# Editing a nanobody against an ACT domain-containing protein

The starting design is a 114-residue nanobody set against the strands and loops of an ACT domain-containing protein from Actinomycetes.

Target sequence: MGAAFHRVEVSVSDPGEMRSLREHLRRVPGVEVTQIPGTPADGELGVWDVLQVVAAGSGALAVAARSLPAFIRSRRSNVSVTVETTNRTVTITVDNVDDAMPIVEKALDA

Starting design: QVQLVETGGGLVQPGGSLRLSCTASGFTLSLLATTWYRQAPGKQRELVAVITSISGRTNYTDSVRGRFTISRDNTKNMVYLQMNSLKPEDTAVYYCNVPVLSSWGQGTQVTVSS

Predicted structure:
Amino acid sequence: MGAAFHRVEVSVSDPGEMRSLREHLRRVPGVEVTQIPGTPADGELGVWDVLQVVAAGSGALAVAARSLPAFIRSRRSNVSVTVETTNRTVTITVDNVDDAMPIVEKALDA
Amino acid sequence: QVQLVETGGGLVQPGGSLRLSCTASGFTLSLLATTWYRQAPGKQRELVAVITSISGRTNYTDSVRGRFTISRDNTKNMVYLQMNSLKPEDTAVYYCNVPVLSSWGQGTQVTVSS
Repeated sequence: MGAAFHRVEVSVSDPGEMRSLREHLRRVPGVEVTQIPGTPADGELGVWDVLQVVAAGSGALAVAARSLPAFIRSRRSNVSVTVETTNRTVTITVDNVDDAMPIVEKALDA
Repeated sequence: QVQLVETGGGLVQPGGSLRLSCTASGFTLSLLATTWYRQAPGKQRELVAVITSISGRTNYTDSVRGRFTISRDNTKNMVYLQMNSLKPEDTAVYYCNVPVLSSWGQGTQVTVSS
């Protein structure tokens, strides 16, 4: 982690999909993915852990974010993926991908 | 090159309180998640508390929930663990850790005994 880096925090609605999500994101060149242990907070929907995704530039984070619809569509059950940035928190589902992804990408530019 | 230092441990009676501090050189703690772990003699390290970087969400292991509070002071580059209502089973070496960096401090001893 040199002088500057960018980060997002990512979680998935089904704790059983966390390993798959982590490995999916780790395939993106230029990002480092670390699983942060935790238990669900009050009001969270079954989220156990958070993935911290770090890169030297925002471009790699944008690529990682753009890979999330494919992950969501590949699951046998409906899952949602939540992306937290410094500006916004966006939850992506199979039903809202077209509306959610521009918001995520704009938040990564800011 | 990141070094973490835990302070604030000591000997305290059951029911007492301590505040542990974690500071870092070469890194700003608010940029990444920080965890507290503890290790009692003869046991493996166990997670105690976590604070996330972006939203500052906190989580705790069940045995300390309601008694311990993790917090961050960005102006001092510090993360704290406030430990209240201490019990003998809380006796351990406490470590702060930044999981993304795989960085650990040397730990601070907490001993709860009458």

Numbering runs sequentially along each chain, not by antibody convention. The binder's first antigen-binding loop, CDR1, rests on target F5 and Q52. CDR2 lies against target R7 to E9 and reaches E84, while CDR3 touches target M1, T34, I36 and Q52. All structures are predicted, and each effect comes from comparing computed interfaces rather than from measurement.

## 1. Positions 32 and 50

The first variant changes L to G at position 32 and V to P at position 50. Binder L32 packs on target F5 and Q52, while binder V50 only grazes target I36 to G38.

This variant shows poorer predicted binding, with no reliable pose. Glycine removes a packing side chain and proline restricts the backbone, so either could be responsible.

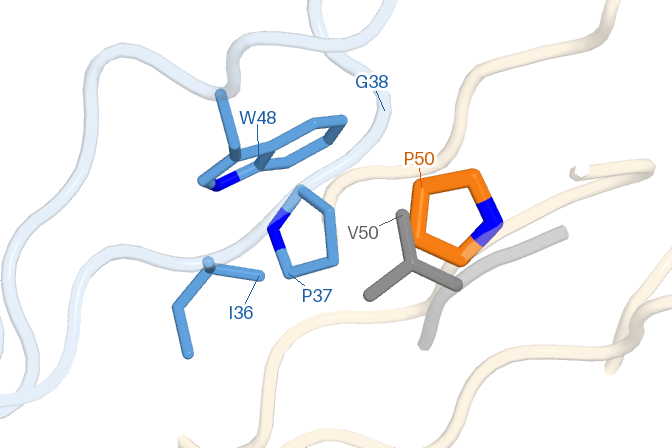
V to P at position 50 near target I36, P37, G38 and W48, with the old side chain gray, the new one orange and target residues blue. The close-ups each come from a single predicted structure, whose polar contacts are dashed; the text follows the consensus of the predictions, so the two can differ.

## 2. Positions 59 and 101

The edits are N to W at position 59, which brushes target G38 and T39, and L to N at position 101, which packs on target M1.

Bearing these substitutions, the binder is predicted to bind far less strongly. Its placement becomes uncertain, perhaps because tryptophan crowds the target loop or asparagine gives up a nonpolar contact.

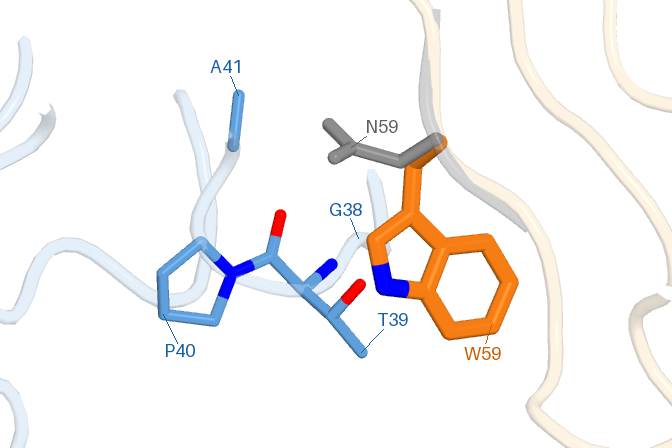
N to W at position 59, laid onto the earlier pose, beside target G38 to A41.

## 3. Positions 32, 53 and 55

This variant changes L to S at position 32, S to D at position 53 and S to K at position 55. The leucine packs on target F5 and Q52, binder S53 hydrogen-bonds to target E9 and Q52, and binder S55 to target E84.

The computed effect is that binding gets much weaker, and no convincing complex forms. Aspartate beside the acidic target E9 is one possible cause, and lost leucine packing another.

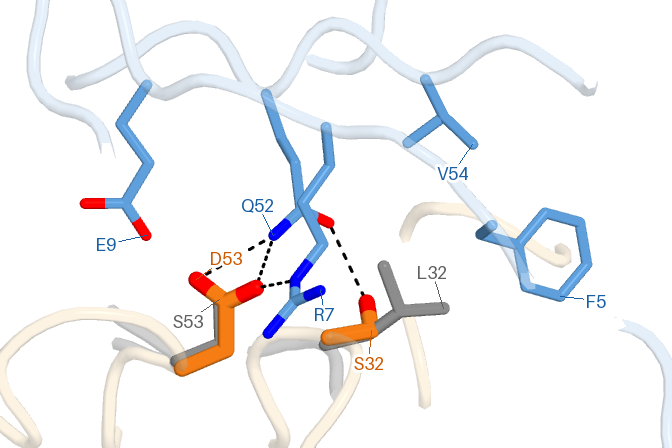
S to D at position 53 and L to S at position 32, with target F5, R7, E9 and Q52.

## 4. Positions 27, 57 and 59

Here F goes to V at position 27, R to Y at position 57 and N to I at position 59. The old residues respectively pack on target F5, form a salt bridge with target E84 and skim target G38 and T39.

With these in place, predicted binding is far weaker than for the best design so far, and the pose is unresolved. Tyrosine cannot keep the salt bridge, although that may be only part of the cost.

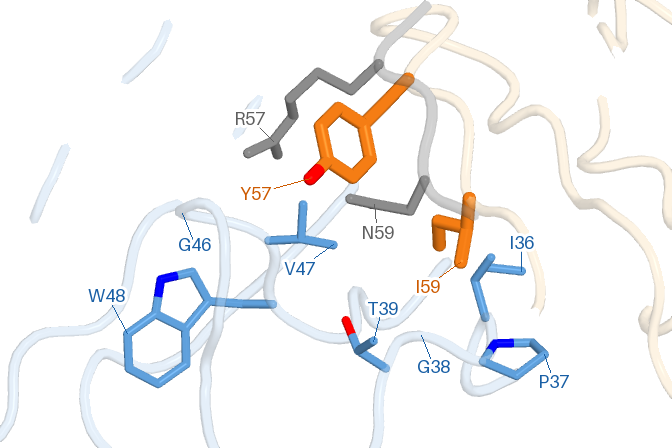
N to I at position 59 and R to Y at position 57, with target I36 to T39 and W48.

## 5. Positions 31, 52 and 53

The edits are L to G at position 31, T to S at position 52 and S to R at position 53. Binder L31 packs on target F5 and bonds through its backbone to target R7. Binder T52 hardly reaches target E9, whereas binder S53 hydrogen-bonds to target E9 and Q52.

The variant shows much poorer predicted binding and no dependable placement. Glycine may loosen CDR1, or arginine may overfill the serine's space.

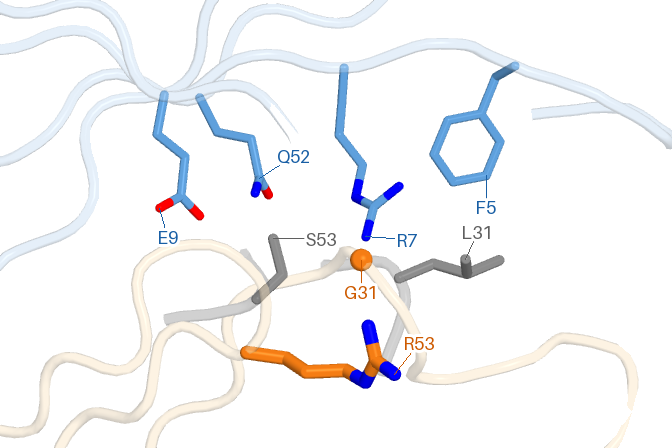
S to R at position 53 and L to G at position 31, laid onto the earlier pose, with target F5, R7, E9 and Q52.

## 6. Position 32

A single edit, L to V at position 32, shortens the side chain lying on target F5 and Q52.

Bearing valine, the binder is expected to bind far less strongly, and its pose is uncertain. Being nonpolar is apparently not enough: leucine's reach and shape seem to matter. Losing leucine could also explain variants 1 and 3.

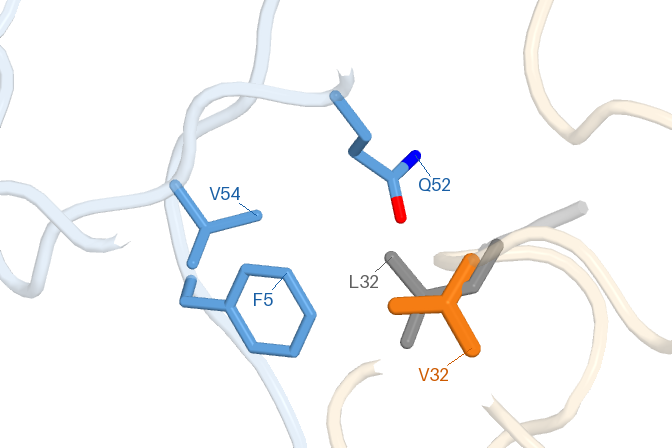
L to V at position 32, with target F5, Q52 and V54.

## 7. Position 53

The edit is S to Q at position 53, where serine hydrogen-bonds to target E9 and Q52.

The predicted effect is that binding gets much weaker, with no settled pose. Glutamine can also form hydrogen bonds, so size is the likelier problem, consistent with the aspartate and arginine variants.

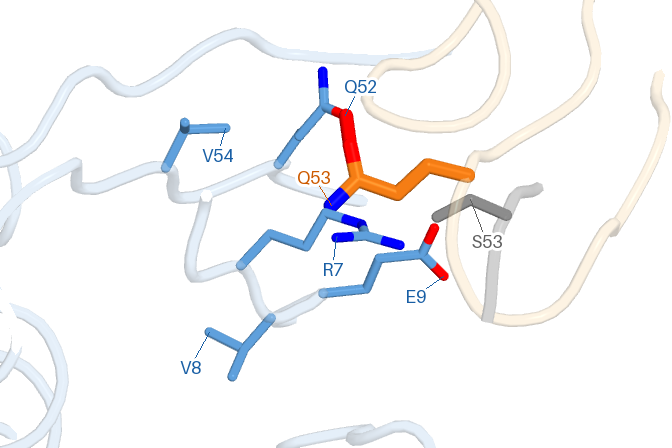
S to Q at position 53, with target R7, V8, E9 and Q52.

## 8. Positions 27 and 100

This variant changes F to M at position 27, which packs on target F5, and V to P at position 100, which packs on target T34 and Q52.

With both in place, predicted binding is stronger than for the starting design, and both are carried forward. Binder M27 makes no lasting contact, while binder P100 packs on target E32. The side chain of binder S53 switches from target E9 and Q52 to R7, and binder S55 gains hydrogen bonds to target E9. This resettling of CDR2 may explain the gain, but neither edit can be credited alone.

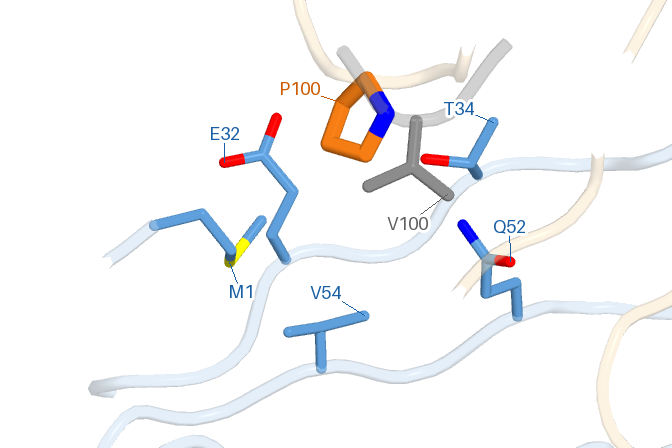
V to P at position 100, with target E32, T34, Q52 and V54.

## 9. Positions 53, 99 and 100

The edits are S to R at position 53, P to R at position 99 and P to W at position 100. The serine bonds to target R7 and E9, the backbone of binder P99 bonds to target Q52, and binder P100 rests on target E32.

This variant shows far poorer predicted binding and cannot be placed reliably. All the replacements add bulk, and enlarging position 53 may suffice to explain the loss.

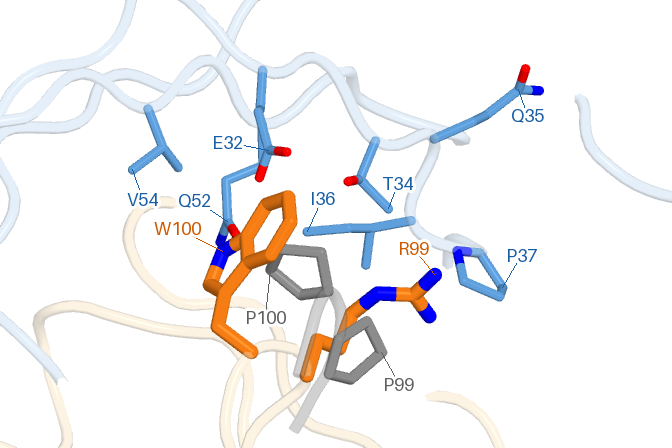
P to W at position 100 and P to R at position 99, with target E32, T34, I36 and Q52.

## 10. Positions 27 and 99

Here M returns to F at position 27, and P goes to I at position 99. The methionine has no steady partner, and the proline's backbone bonds to target Q52.

Bearing this pair, the binder has essentially unchanged predicted binding, so neither edit is kept. Binder F27 regains target F5, binder I99 keeps the backbone bond and packs on target T34 and I36, and binder T52 also meets target I36. The contacts do not explain why this extra packing brings no gain.

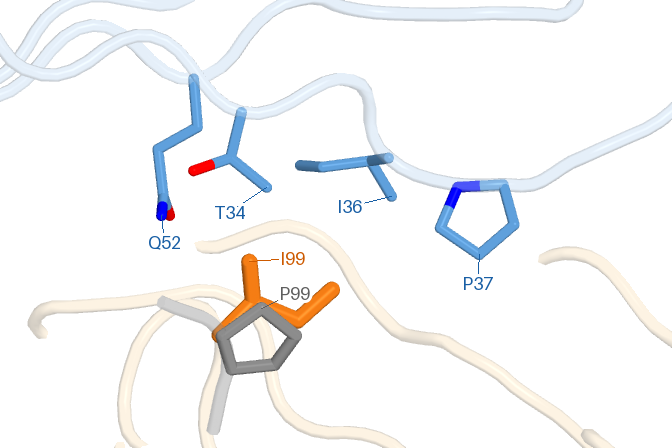
P to I at position 99, with target T34, I36, P37 and Q52.

## 11. Positions 31 and 57

This variant changes L to W at position 31 and R to D at position 57. The leucine contacts target F5 and R7, while the arginine packs on target V50 and pairs with target E84.

The expected effect is that binding gets much weaker, and no clear pose emerges. Aspartate could repel target E84, and tryptophan may be too large.

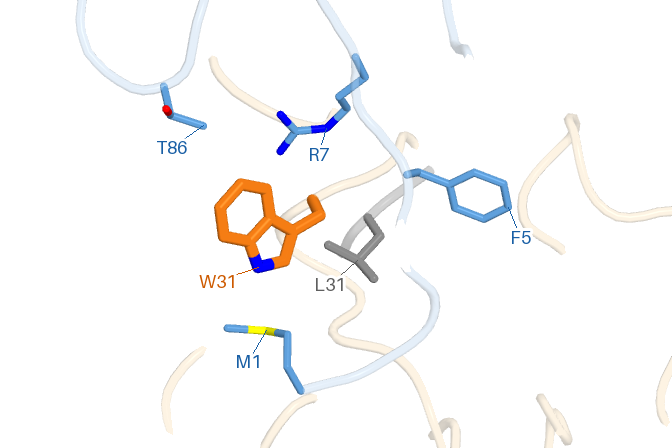
L to W at position 31, with target M1, F5, R7 and T86.

## 12. Positions 57 and 100

The edits are R to V at position 57, which contacts target V50 and E84, and P to F at position 100, which packs on target E32.

With these in place, predicted binding is far weaker than for the best design so far. Binder V57 has no stable contact, while binder F100 packs on target E32 and V54. Backbone bonds from binder S30 to target R7 and binder P99 to target Q52 disappear. The added aromatic packing apparently cannot offset losing these bonds and the salt bridge.

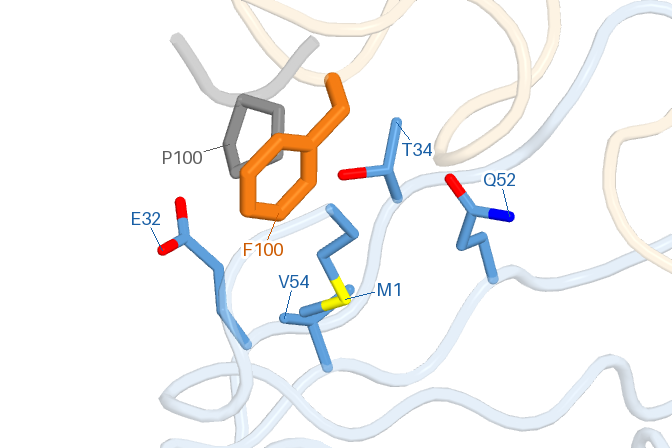
P to F at position 100, with target E32, T34, Q52 and V54.

## 13. Positions 55, 59 and 99

Here S goes to A at position 55, N to R at position 59 and P to I at position 99. The serine hydrogen-bonds to target E9, the asparagine lies on target G38 and T39 and bonds to T39, and the proline's backbone bonds to target Q52.

The variant shows better predicted binding and becomes the best design so far. Binder A55 retains the backbone bond to target E9. Binder R59 bonds to the backbone of target G38, packs on target W48 and forms a salt bridge with target D49. Binder I99 covers target T34, I36 and P37. A long, positive side chain plausibly suits this acidic loop, but the edits share the credit.

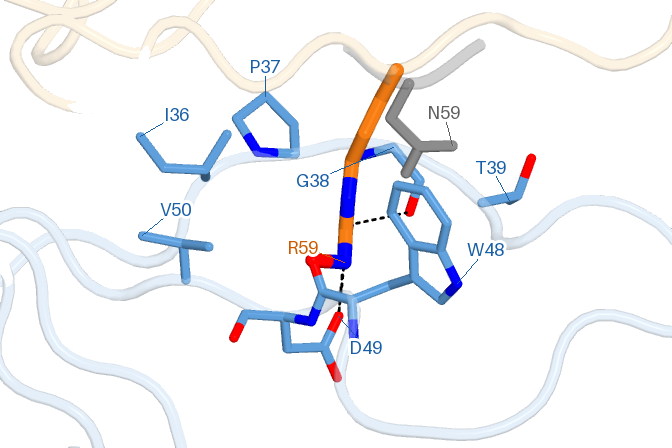
N to R at position 59, with target G38, T39, W48 and D49.

## 14. Positions 32, 55 and 59

This variant changes L to G at position 32, A to S at position 55 and R to N at position 59. The leucine now packs on target M1 and F5, the alanine's backbone bonds to target E9, and the arginine engages target G38, W48 and D49.

Bearing these edits, the binder is predicted to bind far less strongly. The pose shifts: binder G32 only brushes target R7 and Q52, binder S55 regains its side-chain bond to target E9, and binder N59 moves to target P37. Lost leucine packing is a likely cause, possibly compounded by the missing salt bridge.

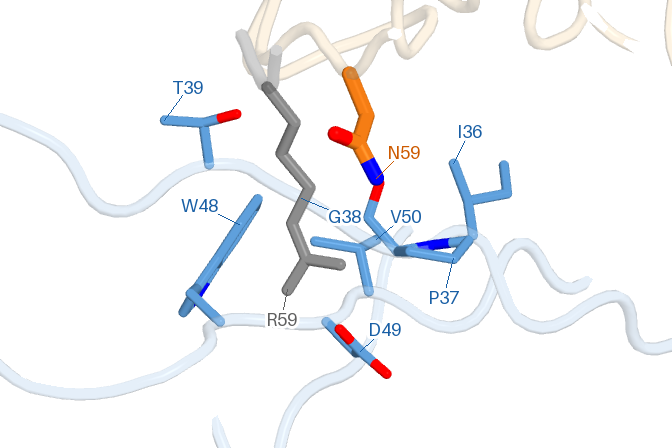
R to N at position 59, with target P37, G38, W48 and D49.

## 15. Position 54

The edit is I to N at position 54. The isoleucine packs against target R7, V8, E9, E84 and T85, and its backbone bonds to target E9.

The modelled effect is that binding gets much weaker, leaving the pose undefined. Asparagine is similar in size but polar, which suggests that this site needs nonpolar packing despite its charged neighbours.

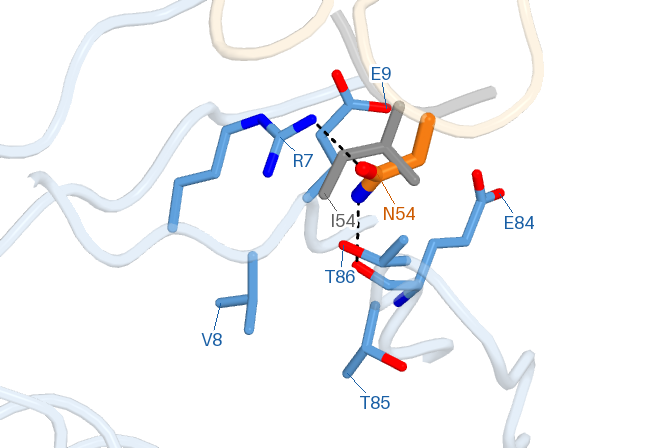
I to N at position 54, with target R7, V8, E9, E84 and T85.

## 16. Positions 32 and 53

The edits are L to E at position 32, which packs on target M1 and F5, and S to V at position 53, which bonds to target R7 and E9.

With both in place, predicted binding is far weaker than for the best design so far, and no trustworthy pose remains. Glutamate brings charge to a nonpolar contact and valine lacks serine's hydroxyl, so both probably hurt.

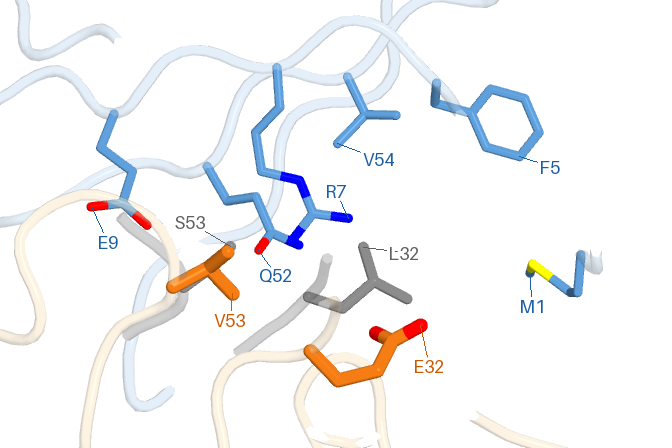
S to V at position 53 and L to E at position 32, with target F5, R7, E9 and Q52.

## 17. Position 99

This variant changes I to V at position 99. The isoleucine packs on target T34, I36 and P37, with a backbone bond to target Q52.

The valine variant shows better predicted binding and is carried forward. It keeps those contacts, and binder L32 regains its packing on target Q52. The smaller side chain may let CDR1 settle closer.

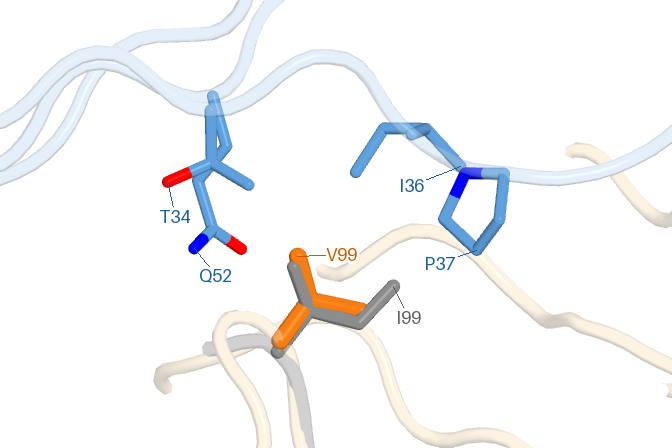
I to V at position 99, with target T34, I36, P37 and Q52.

## 18. Positions 32 and 99

Here L goes to G at position 32, which packs on target F5 and Q52, and V to D at position 99, which contacts target T34, I36, P37 and Q52.

Bearing these substitutions, the binder is expected to bind far less strongly, and its placement is unreliable. Removing the leucine could account for this, although charge against target I36 and P37 is probably also costly.

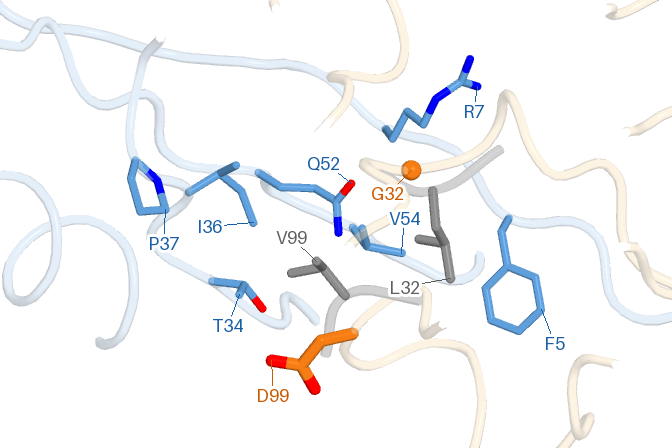
V to D at position 99 and L to G at position 32, with target F5, I36, P37 and Q52.

## 19. Position 31

The edit is L to F at position 31, which packs on target F5 and bonds through its backbone to target R7.

The predicted effect is that binding gets neither stronger nor weaker, so leucine stays. Phenylalanine preserves both contacts, suggesting that either side chain can cover target F5.

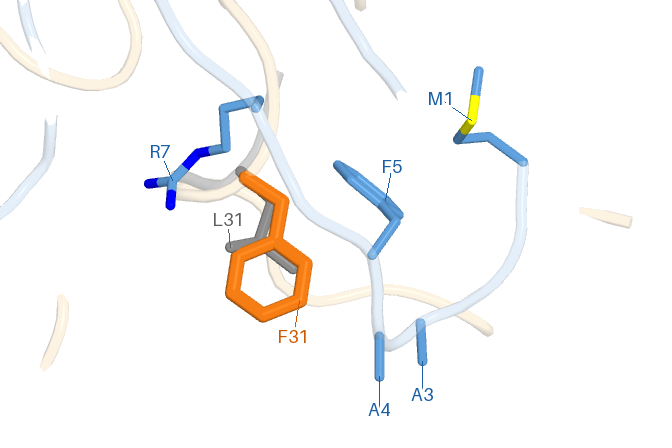
L to F at position 31, with target M1, A3, F5 and R7.

## What the target wants from a binder

The best design overall is variant 17, with far stronger predicted binding than the start and a confidently modelled interface. It carries F to M at position 27, S to A at position 55, N to R at position 59, P to V at position 99 and V to P at position 100.

Final design: QVQLVETGGGLVQPGGSLRLSCTASGMTLSLLATTWYRQAPGKQRELVAVITSIAGRTRYTDSVRGRFTISRDNTKNMVYLQMNSLKPEDTAVYYCNVVPLSSWGQGTQVTVSS

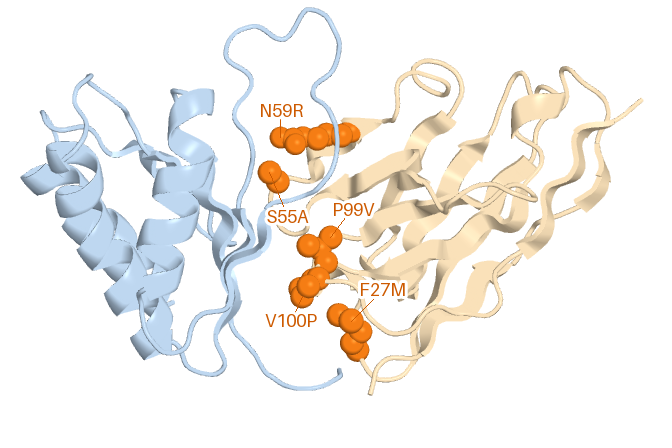
The final complex, with the target pale blue, the binder pale orange and side chains that differ from the start as orange spheres.

The predictions most clearly favor keeping binder L32 against target F5 and Q52, the small, polar binder S53 beside target R7 and E9, and the nonpolar binder I54 against target R7 to E9, E84 and T85. At binder position 99, they prefer valine to isoleucine for covering target T34, I36 and P37. Position 31 accepts leucine or phenylalanine.

Evidence from combined edits also favors binder R57 paired with target E84, and the retained M27, A55, R59 and P100. In the final model, binder R59 packs on target G38 and bonds to the backbone of target W48, without its earlier salt bridge.

The predictions argue against shortening binder position 32, enlarging position 53 or making position 54 polar, and less certainly against removing the positive charge at position 57 or putting any charge at position 99.